Researcher: The target is an Abi-alpha family protein from Butyricicoccus: MVKEWMNTPWAQEAHQASLNSLMEAARSGEQVHPAFASMAVELDEIDRVLLDQLREQRIAVLDCCLSRMTRDKTFAGRKEAEHGTEIPLVSHMTMIMPQDGDYEHVQAALDNLQRMNLIAVRMQTESKAPADVANNIYEDIYLLFEQVVERTRQQIVQQHPQYKERSVRLYAGEIVLTALGSRFLRVCKW

The starting minibinder is: MLTREEIEEYMELIYELVKRRLKEYGERNDEDSRRLAREYLRLVGDFARVLFPYVDRILRRFE

Predicted complex (target, then binder):
């Protein structure tokens, strides 16, 4: 409930700090969009954690699905998913997880930040990581996750043989600030 | 859904990757390499925390 959340010491402190920051920015001559105050009070704790990370760097995400391939794997690794056949397993997996570990809370935070147009998710159409991520830091994580999900797929197929011809497919991506998100974070602090 | 043996196997894979990467970063021994090593350790720790919840989520999609 919004009322109960807004009455916690943490929520009240974070909201007040954000509103004070916006007022100070306006007084110093910064352009502060009229909507920023209402956006600031609609941020949950997880939303603020994600935004704090984005002040420093992009956040890697991974989409995972089961796809039926249209061609033999022997053609130089060229295998394309059949149009419209992908079954999503995980959307926008990120390494940011609350201490209490709730996937749905992270997804709600991503939805809320996208709704406000403070962030965008950029998914690559091919398996290559973005250049900023390509320092091999994430490549090991992607390969490890692919192995784990392939084992999970084998378990799924044992119980659901209709999926036996599907393969695991990963799509690398990243969460970035939009232009609006960058302007918001320049003047809103907590 | 994941057995204790599966969890241990995945943790061993993570350990071997960490060992290899820290050795590579340590051989260069400059400030950029030390920064990358710290970032790598943070990311692997974050991944280890989320791996099994995501696997359980995937399996539950098919129950």
């Amino acid at each position: 409930m919004v009322k109960e959340w807004m009455n916690t010491p943490w929520a009240q402190e974070a909201h007040q700090a954000s509103l004070n920051s916006l007022m100070e920015a306006a007084r110093s001559g910064e352009q502060v969009h009229p909507a920023f105050a209402s956006m600031a009070v609609e941020l949950d704790e997880i939303d603020r954690v994600l935004l704090d990370q984005l002040r420093e760097q992009r956040i890697a995400v991974l989409d995972c699905c089961l796809s039926r391939m249209t061609r033999d794997k022997t053609f130089a690794g060229r295998k394309e998913a059949e149009h419209g056949t992908e079954i999503p397993l995980v959307s926008h997996m990120t390494m940011i997880m609350p201490q209490d570990g709730d996937y749905e809370h992270v997804q709600a935070a991503l939805d809320n930040l996208q709704r406000m147009n403070l962030i965008a998710v950029r998914m690559q159409t091919e398996s290559k990581a973005p250049a900023d991520v390509a320092n091999n830091i994430y490549e090991d994580i992607y390969l490890l996750f692919e192995q784990v999900v392939e084992r999970t797929r084998q378990q799924i197929v044992q119980q659901h043989p209709q999926y036996k011809e599907r393969s695991v497919r990963l799509y690398a991506g990243e969460i970035v600030l939009t232009a609006l998100g960058s302007r918001f974070l320049r003047v809103c602090k907590w | 859904m994941l057995t204790r043996e599966e969890i241990e196997e995945y943790m061993e894979l993570i350990y071997e990757l960490v060992k290899r990467r820290l050795k590579e970063y340590g051989e260069r021994n400059d400030e950029d390499s030390r920064r990358l090593a710290r970032e790598y350790l943070r990311l692997v720790g974050d991944f280890a925390r989320v791996l099994f919840p995501y696997v359980d989520r995937i399996l539950r999609r098919f129950e």

Modeller: All structures and outcomes here come from comparing computed models, not from measurements.

Researcher: How does the binder mutation F47S compare with the starting design?

Modeller: It is predicted to do far worse. F47, on the binder's second helix, nestles among the target's M95, I141, L144 and F145. With serine, the binder cannot be placed reliably, probably because a small polar group leaves that hydrophobic patch unfilled.

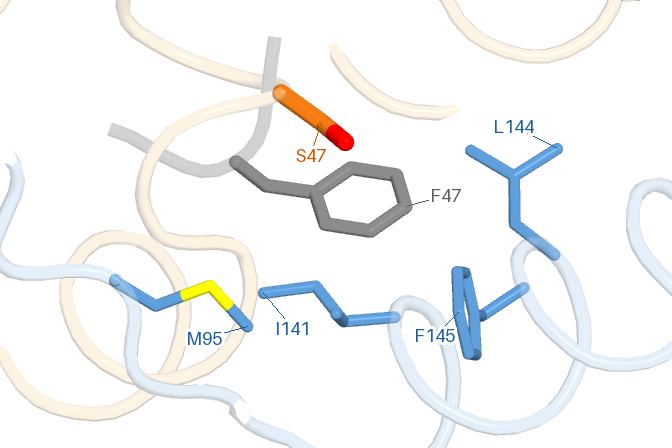
F47S overlaid on the earlier pose near M95, I141, L144 and F145, with the old side chain gray, the new orange and target residues blue. Each close-up shows one of several predicted models, with close polar atoms joined by dashes; the text goes by what most predictions agree on, which may be fewer bonds.

Researcher: Is binding preserved, improved or reduced by Y40E with F47R?

Modeller: Sharply reduced, in the prediction, with no dependable pose. Y40 rested against the target's I137, so both mutations put charges where rings met hydrophobic surface. Their effects can't be separated.

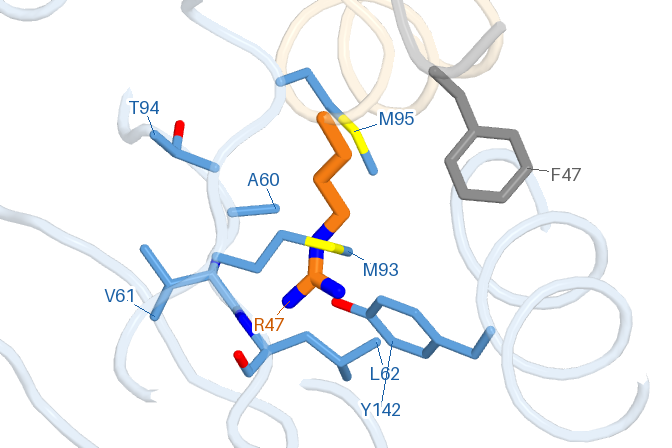
F47R overlaid on the earlier pose, near target M93, T94 and M95.

Researcher: Is F47H an upgrade?

Modeller: No, it's a large predicted downgrade, and the pose is again uncertain. Histidine keeps a ring but is smaller and more polar. Together with serine, it suggests this site needs nonpolar bulk.

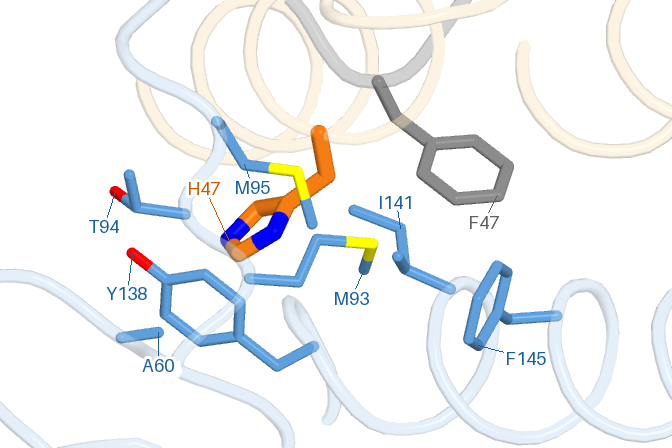
F47H overlaid on the earlier pose, near target M95, I141 and F145.

Researcher: Does L59G weaken or strengthen the grip?

Modeller: Neither, the modelled grip is essentially unchanged. L59, late in the second helix, lies against the target's T152 and Q155, while glycine only grazes T152. The binder's F62 gains contact with target L66 but loses its backbone hydrogen bond to H160. The leucine seems dispensable, though the starting design remains the running best.

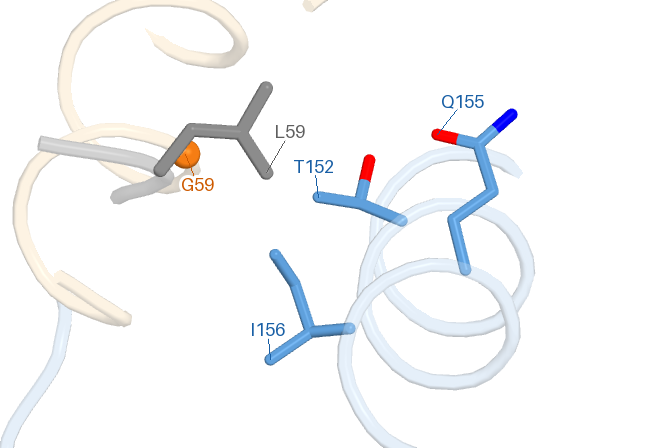
L59G beside target T152, Q155 and I156.

Researcher: How do L43F and L51F together compare with the running best?

Modeller: They probably underperform it. L43 met the target's I137 and Y138, and L51 met F145 and V148. The candidate has no trustworthy pose. Larger, rigid rings may crowd these sites, but either mutation could be responsible.

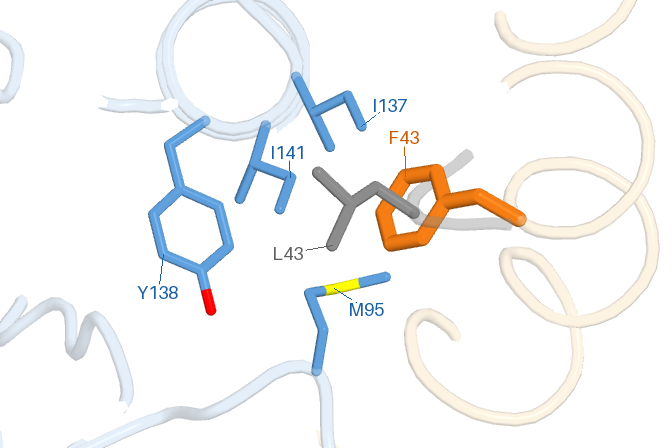
L43F beside target M95, I137, Y138 and I141.

Researcher: What happens to binding with L51M and L59M?

Modeller: It is predicted to be preserved. M51 keeps the target's V148 but loses F145, and M59 keeps T152 but loses Q155. Flexible, nonpolar methionine appears a passable substitute for leucine, but neither mutation is kept.

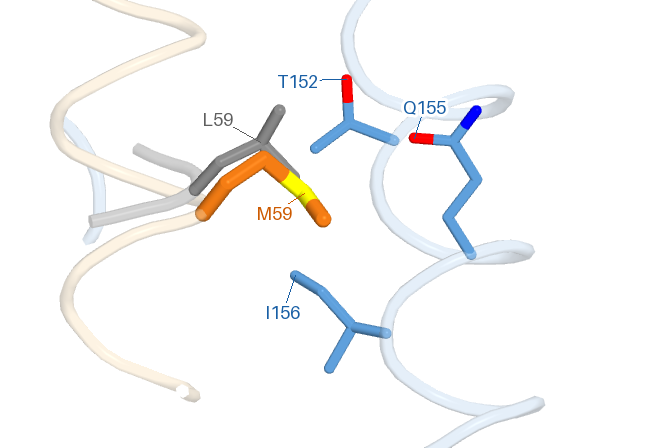
L59M beside target T152, Q155 and I156.

Researcher: Is R49I an upgrade over the running best?

Modeller: No, it's a sideways move in the prediction. Arginine and isoleucine alike only brush the target's M97, so this second-helix side chain seems to matter little here.

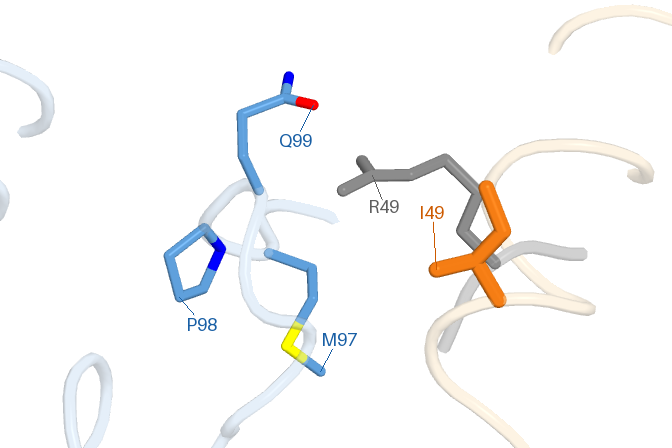
R49I near target M97, P98 and Q99.

Researcher: What does E6D do to the grip?

Modeller: It is predicted to strengthen it. E6, early in the first helix, had no consistent contact with the target. D6 forms a salt bridge with the target's R151 and a hydrogen bond with Q155, and the binder's L43 gains target I141. The shorter side chain may hold the same charge in a better position. This becomes the running best.

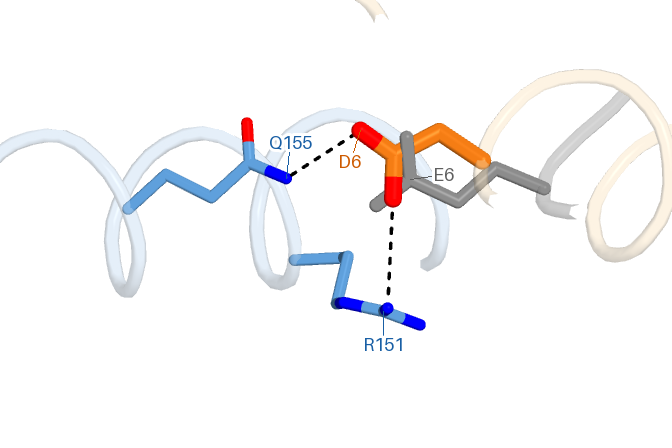
E6D beside target R151 and Q155.

Researcher: How does V50Q compare with that design?

Modeller: It probably matches it. V50, on the second helix, touches the target's M95 and M97. Glutamine keeps M97, reaches D102 and hydrogen-bonds to the Y103 backbone, while the binder's F47 and L51 each give up some hydrophobic contact. Gains and losses may cancel, and valine stays.

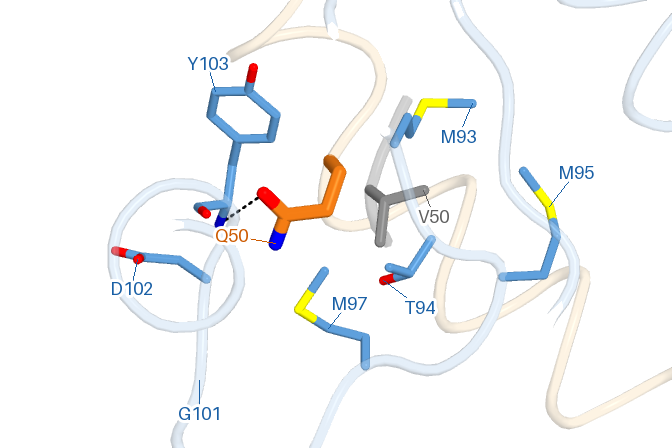
V50Q beside target M95, M97, D102 and Y103.

Researcher: Is binding preserved, improved or reduced by L13I with D46K?

Modeller: Greatly reduced, by prediction. In the first helix, I13 keeps leucine's contact with target L144 and adds Q147. In the second, either residue at 46 only skims M95. Elsewhere the binder's Y40 loses a hydrogen bond to target D140, L43 loses I141 and V50 loses M95. The local contacts don't explain so large a drop, and neither mutation can be singled out.

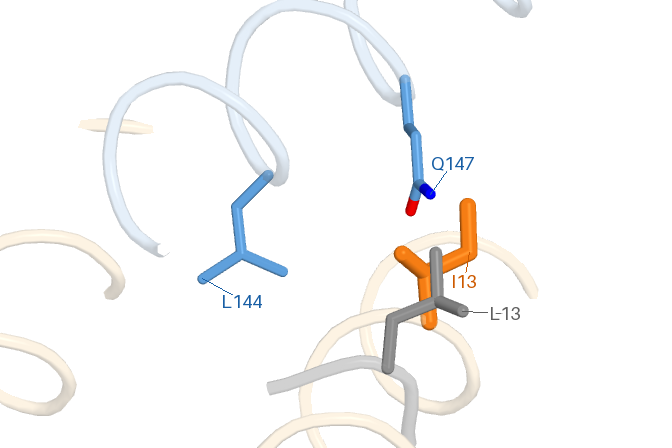
L13I beside target L144 and Q147.

Researcher: Would R21E with L51F be an upgrade?

Modeller: No, a steep downgrade is predicted, with no settled pose. R21, on the first helix, forms a salt bridge with the target's D140, which glutamate would likely repel. L51F may also crowd target F145 and V148. It has now appeared in both a worse and a far worse candidate, but never alone.

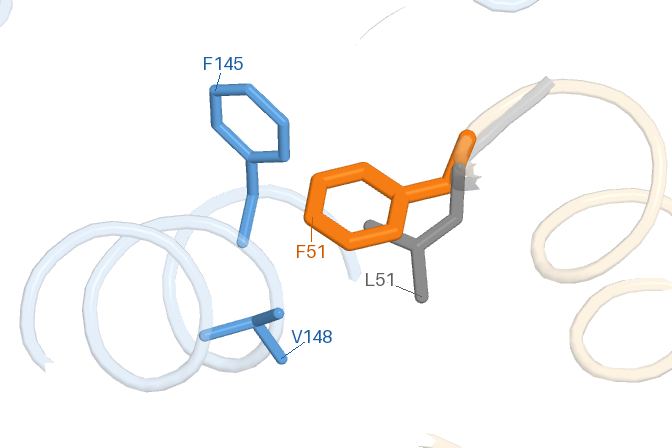
L51F beside target F145 and V148.

Researcher: Does Y10N weaken or strengthen the grip?

Modeller: It weakens the predicted grip severely, leaving the pose in doubt. Y10 lays its ring from the first helix against the target's V148 and R151. Asparagine is probably too short and polar to cover that surface.

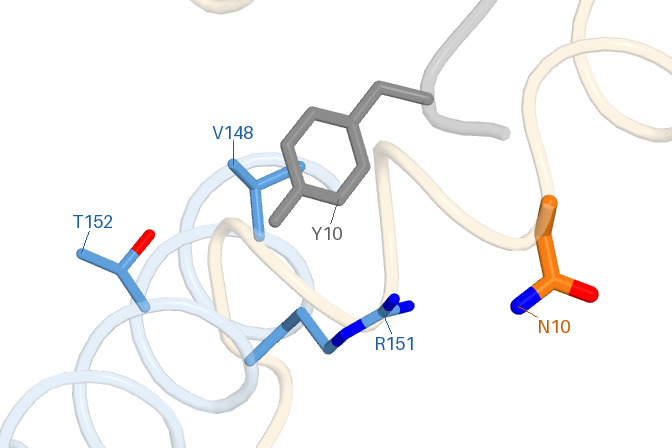
Y10N overlaid on the earlier pose, near target V148, R151 and T152.

Researcher: How does L17I with A48L compare with the running best?

Modeller: It probably outperforms it. In the first helix, L17 leaned on the target's charged D140, whereas I17 meets L144 and Q147, plausibly a better setting for a hydrophobic group. The binder's Y10 now also touches target T152 and hydrogen-bonds to its side chain and backbone. Position 48 makes no steady target contact either way, but could act through the binder's fold, so the credit can't be divided. Both mutations join E6D in the new running best.

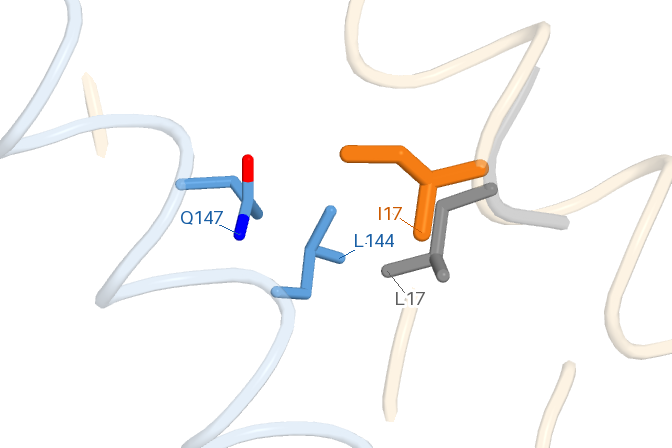
L17I beside target L144 and Q147, with the old binder overlaid on the new pose.

Researcher: On this background, is binding preserved, improved or reduced by V50Q?

Modeller: Reduced, the prediction says. Q50 keeps the target's M97, trades M95 for M93 and hydrogen-bonds to the T94 backbone. Meanwhile the binder's Y10 loses its hold on target T152. That hold was absent when V50Q was neutral, so glutamine may shift the pose in a way that only now carries a cost.

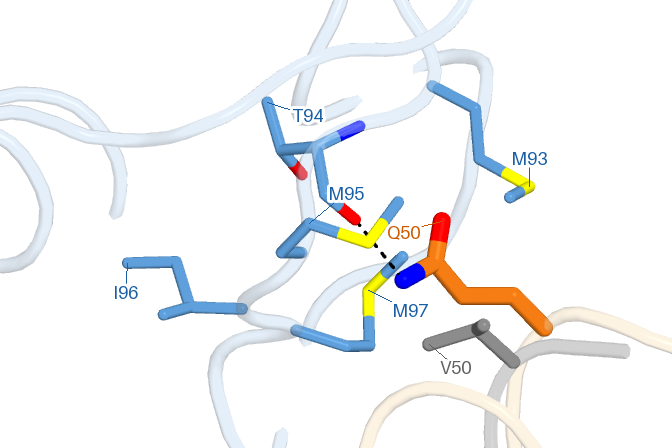
V50Q beside target M93, T94, M95 and M97.

Researcher: Is R57K an upgrade?

Modeller: No, the models make it a sideways move. Lysine, late in the second helix, still rests on the target's Y103 but loses the salt bridge to E104. That bridge may be worth little, or be offset as the binder's P53 reaches Y103 and Y54 hydrogen-bonds to Q107. Arginine stays.

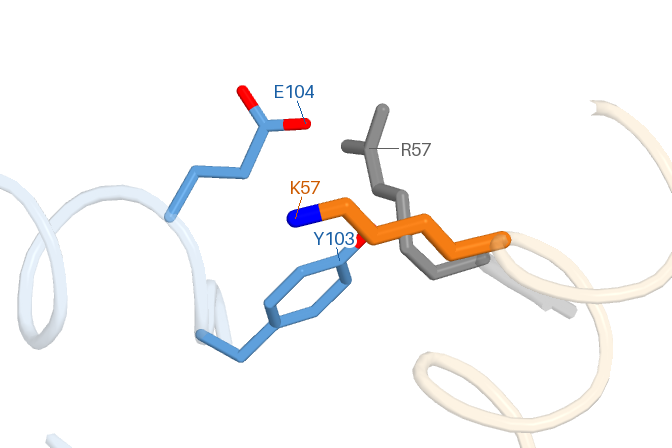
R57K beside target Y103 and E104.

Researcher: Do Y10N and V44I together weaken or strengthen the grip?

Modeller: They are expected to weaken it greatly. N10 touches the target's V148 and hydrogen-bonds to R151, but loses T152, and the binder's E9 loses its salt bridge to R151. Position 44, on the second helix, only grazes the target either way. The earlier result makes Y10N the likelier cause.

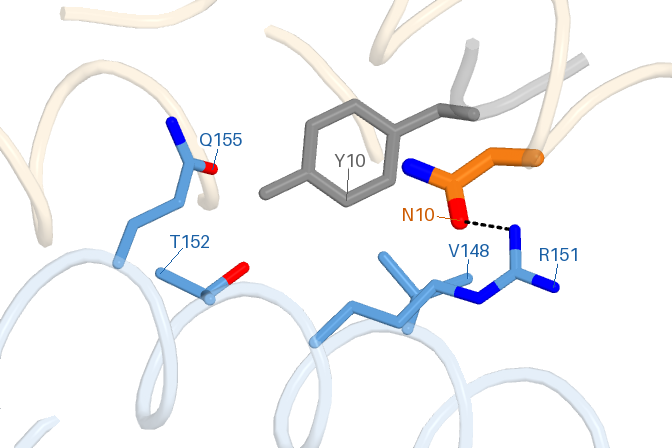
Y10N, from the candidate with V44I, beside target V148, R151, T152 and Q155.

Researcher: How does Y10N alone compare with the running best?

Modeller: It probably underperforms by a wide margin, so the drop doesn't require V44I. N10 retains only the target's V148, giving up the ring's contact with R151 and the hydrogen bonds to T152. Tyrosine's size and reach seem important on both backgrounds.

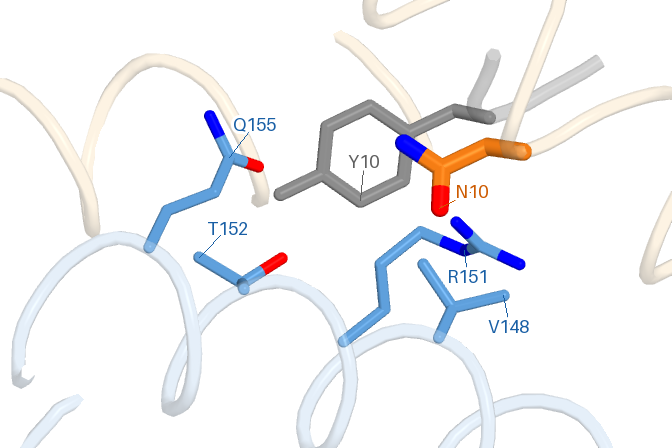
Y10N beside target V148, R151, T152 and Q155.

Researcher: Which design is best overall?

Modeller: The one carrying E6D, L17I and A48L. It is predicted to bind far better than the start, with a confidently modelled interface, although D6's contacts no longer show in it. Its sequence is: MLTREDIEEYMELIYEIVKRRLKEYGERNDEDSRRLAREYLRLVGDFLRVLFPYVDRILRRFE

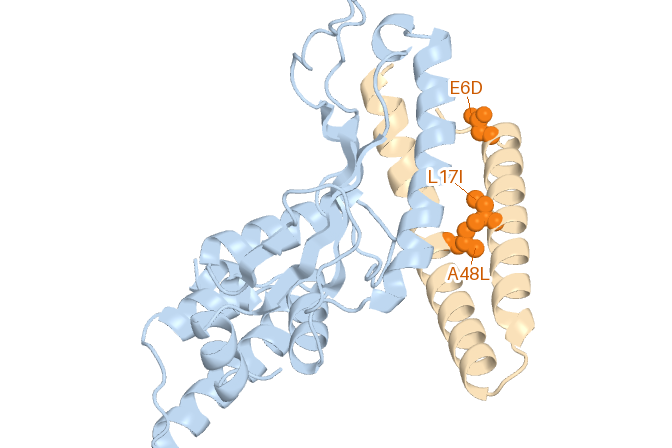
The final complex, with the target pale blue, the binder pale orange and side chains that differ from the start as orange spheres.

Researcher: What does this target want from a binder?

Modeller: The predictions favor hydrophobic coverage of the target helix bearing I141, L144, F145 and V148. The clearest preferences are phenylalanine at binder position 47, filling that patch, and tyrosine at 10, covering V148 and R151 and hydrogen-bonding to T152. Aliphatic residues at 17, 43, 50 and 51 surround them, with I17 favored in company with L48. The binder's Y54, I58 and F62 extend the interface over target L89, V90 and nearby residues, though they were never varied.

Around the edges, the models favor complementary charges: aspartate at binder position 6 and glutamate at 9 near target R151, and arginine at 21 facing D140. Positions 49, 57 and 59 tolerate the substitutions tried.

The predictions argue against small or polar residues at 47, asparagine at 10, and glutamine at 50 once Y10 engages T152. On evidence from paired mutations only, they also disfavor rings at 43 and 51, glutamate at 21 or 40, and L13I with D46K.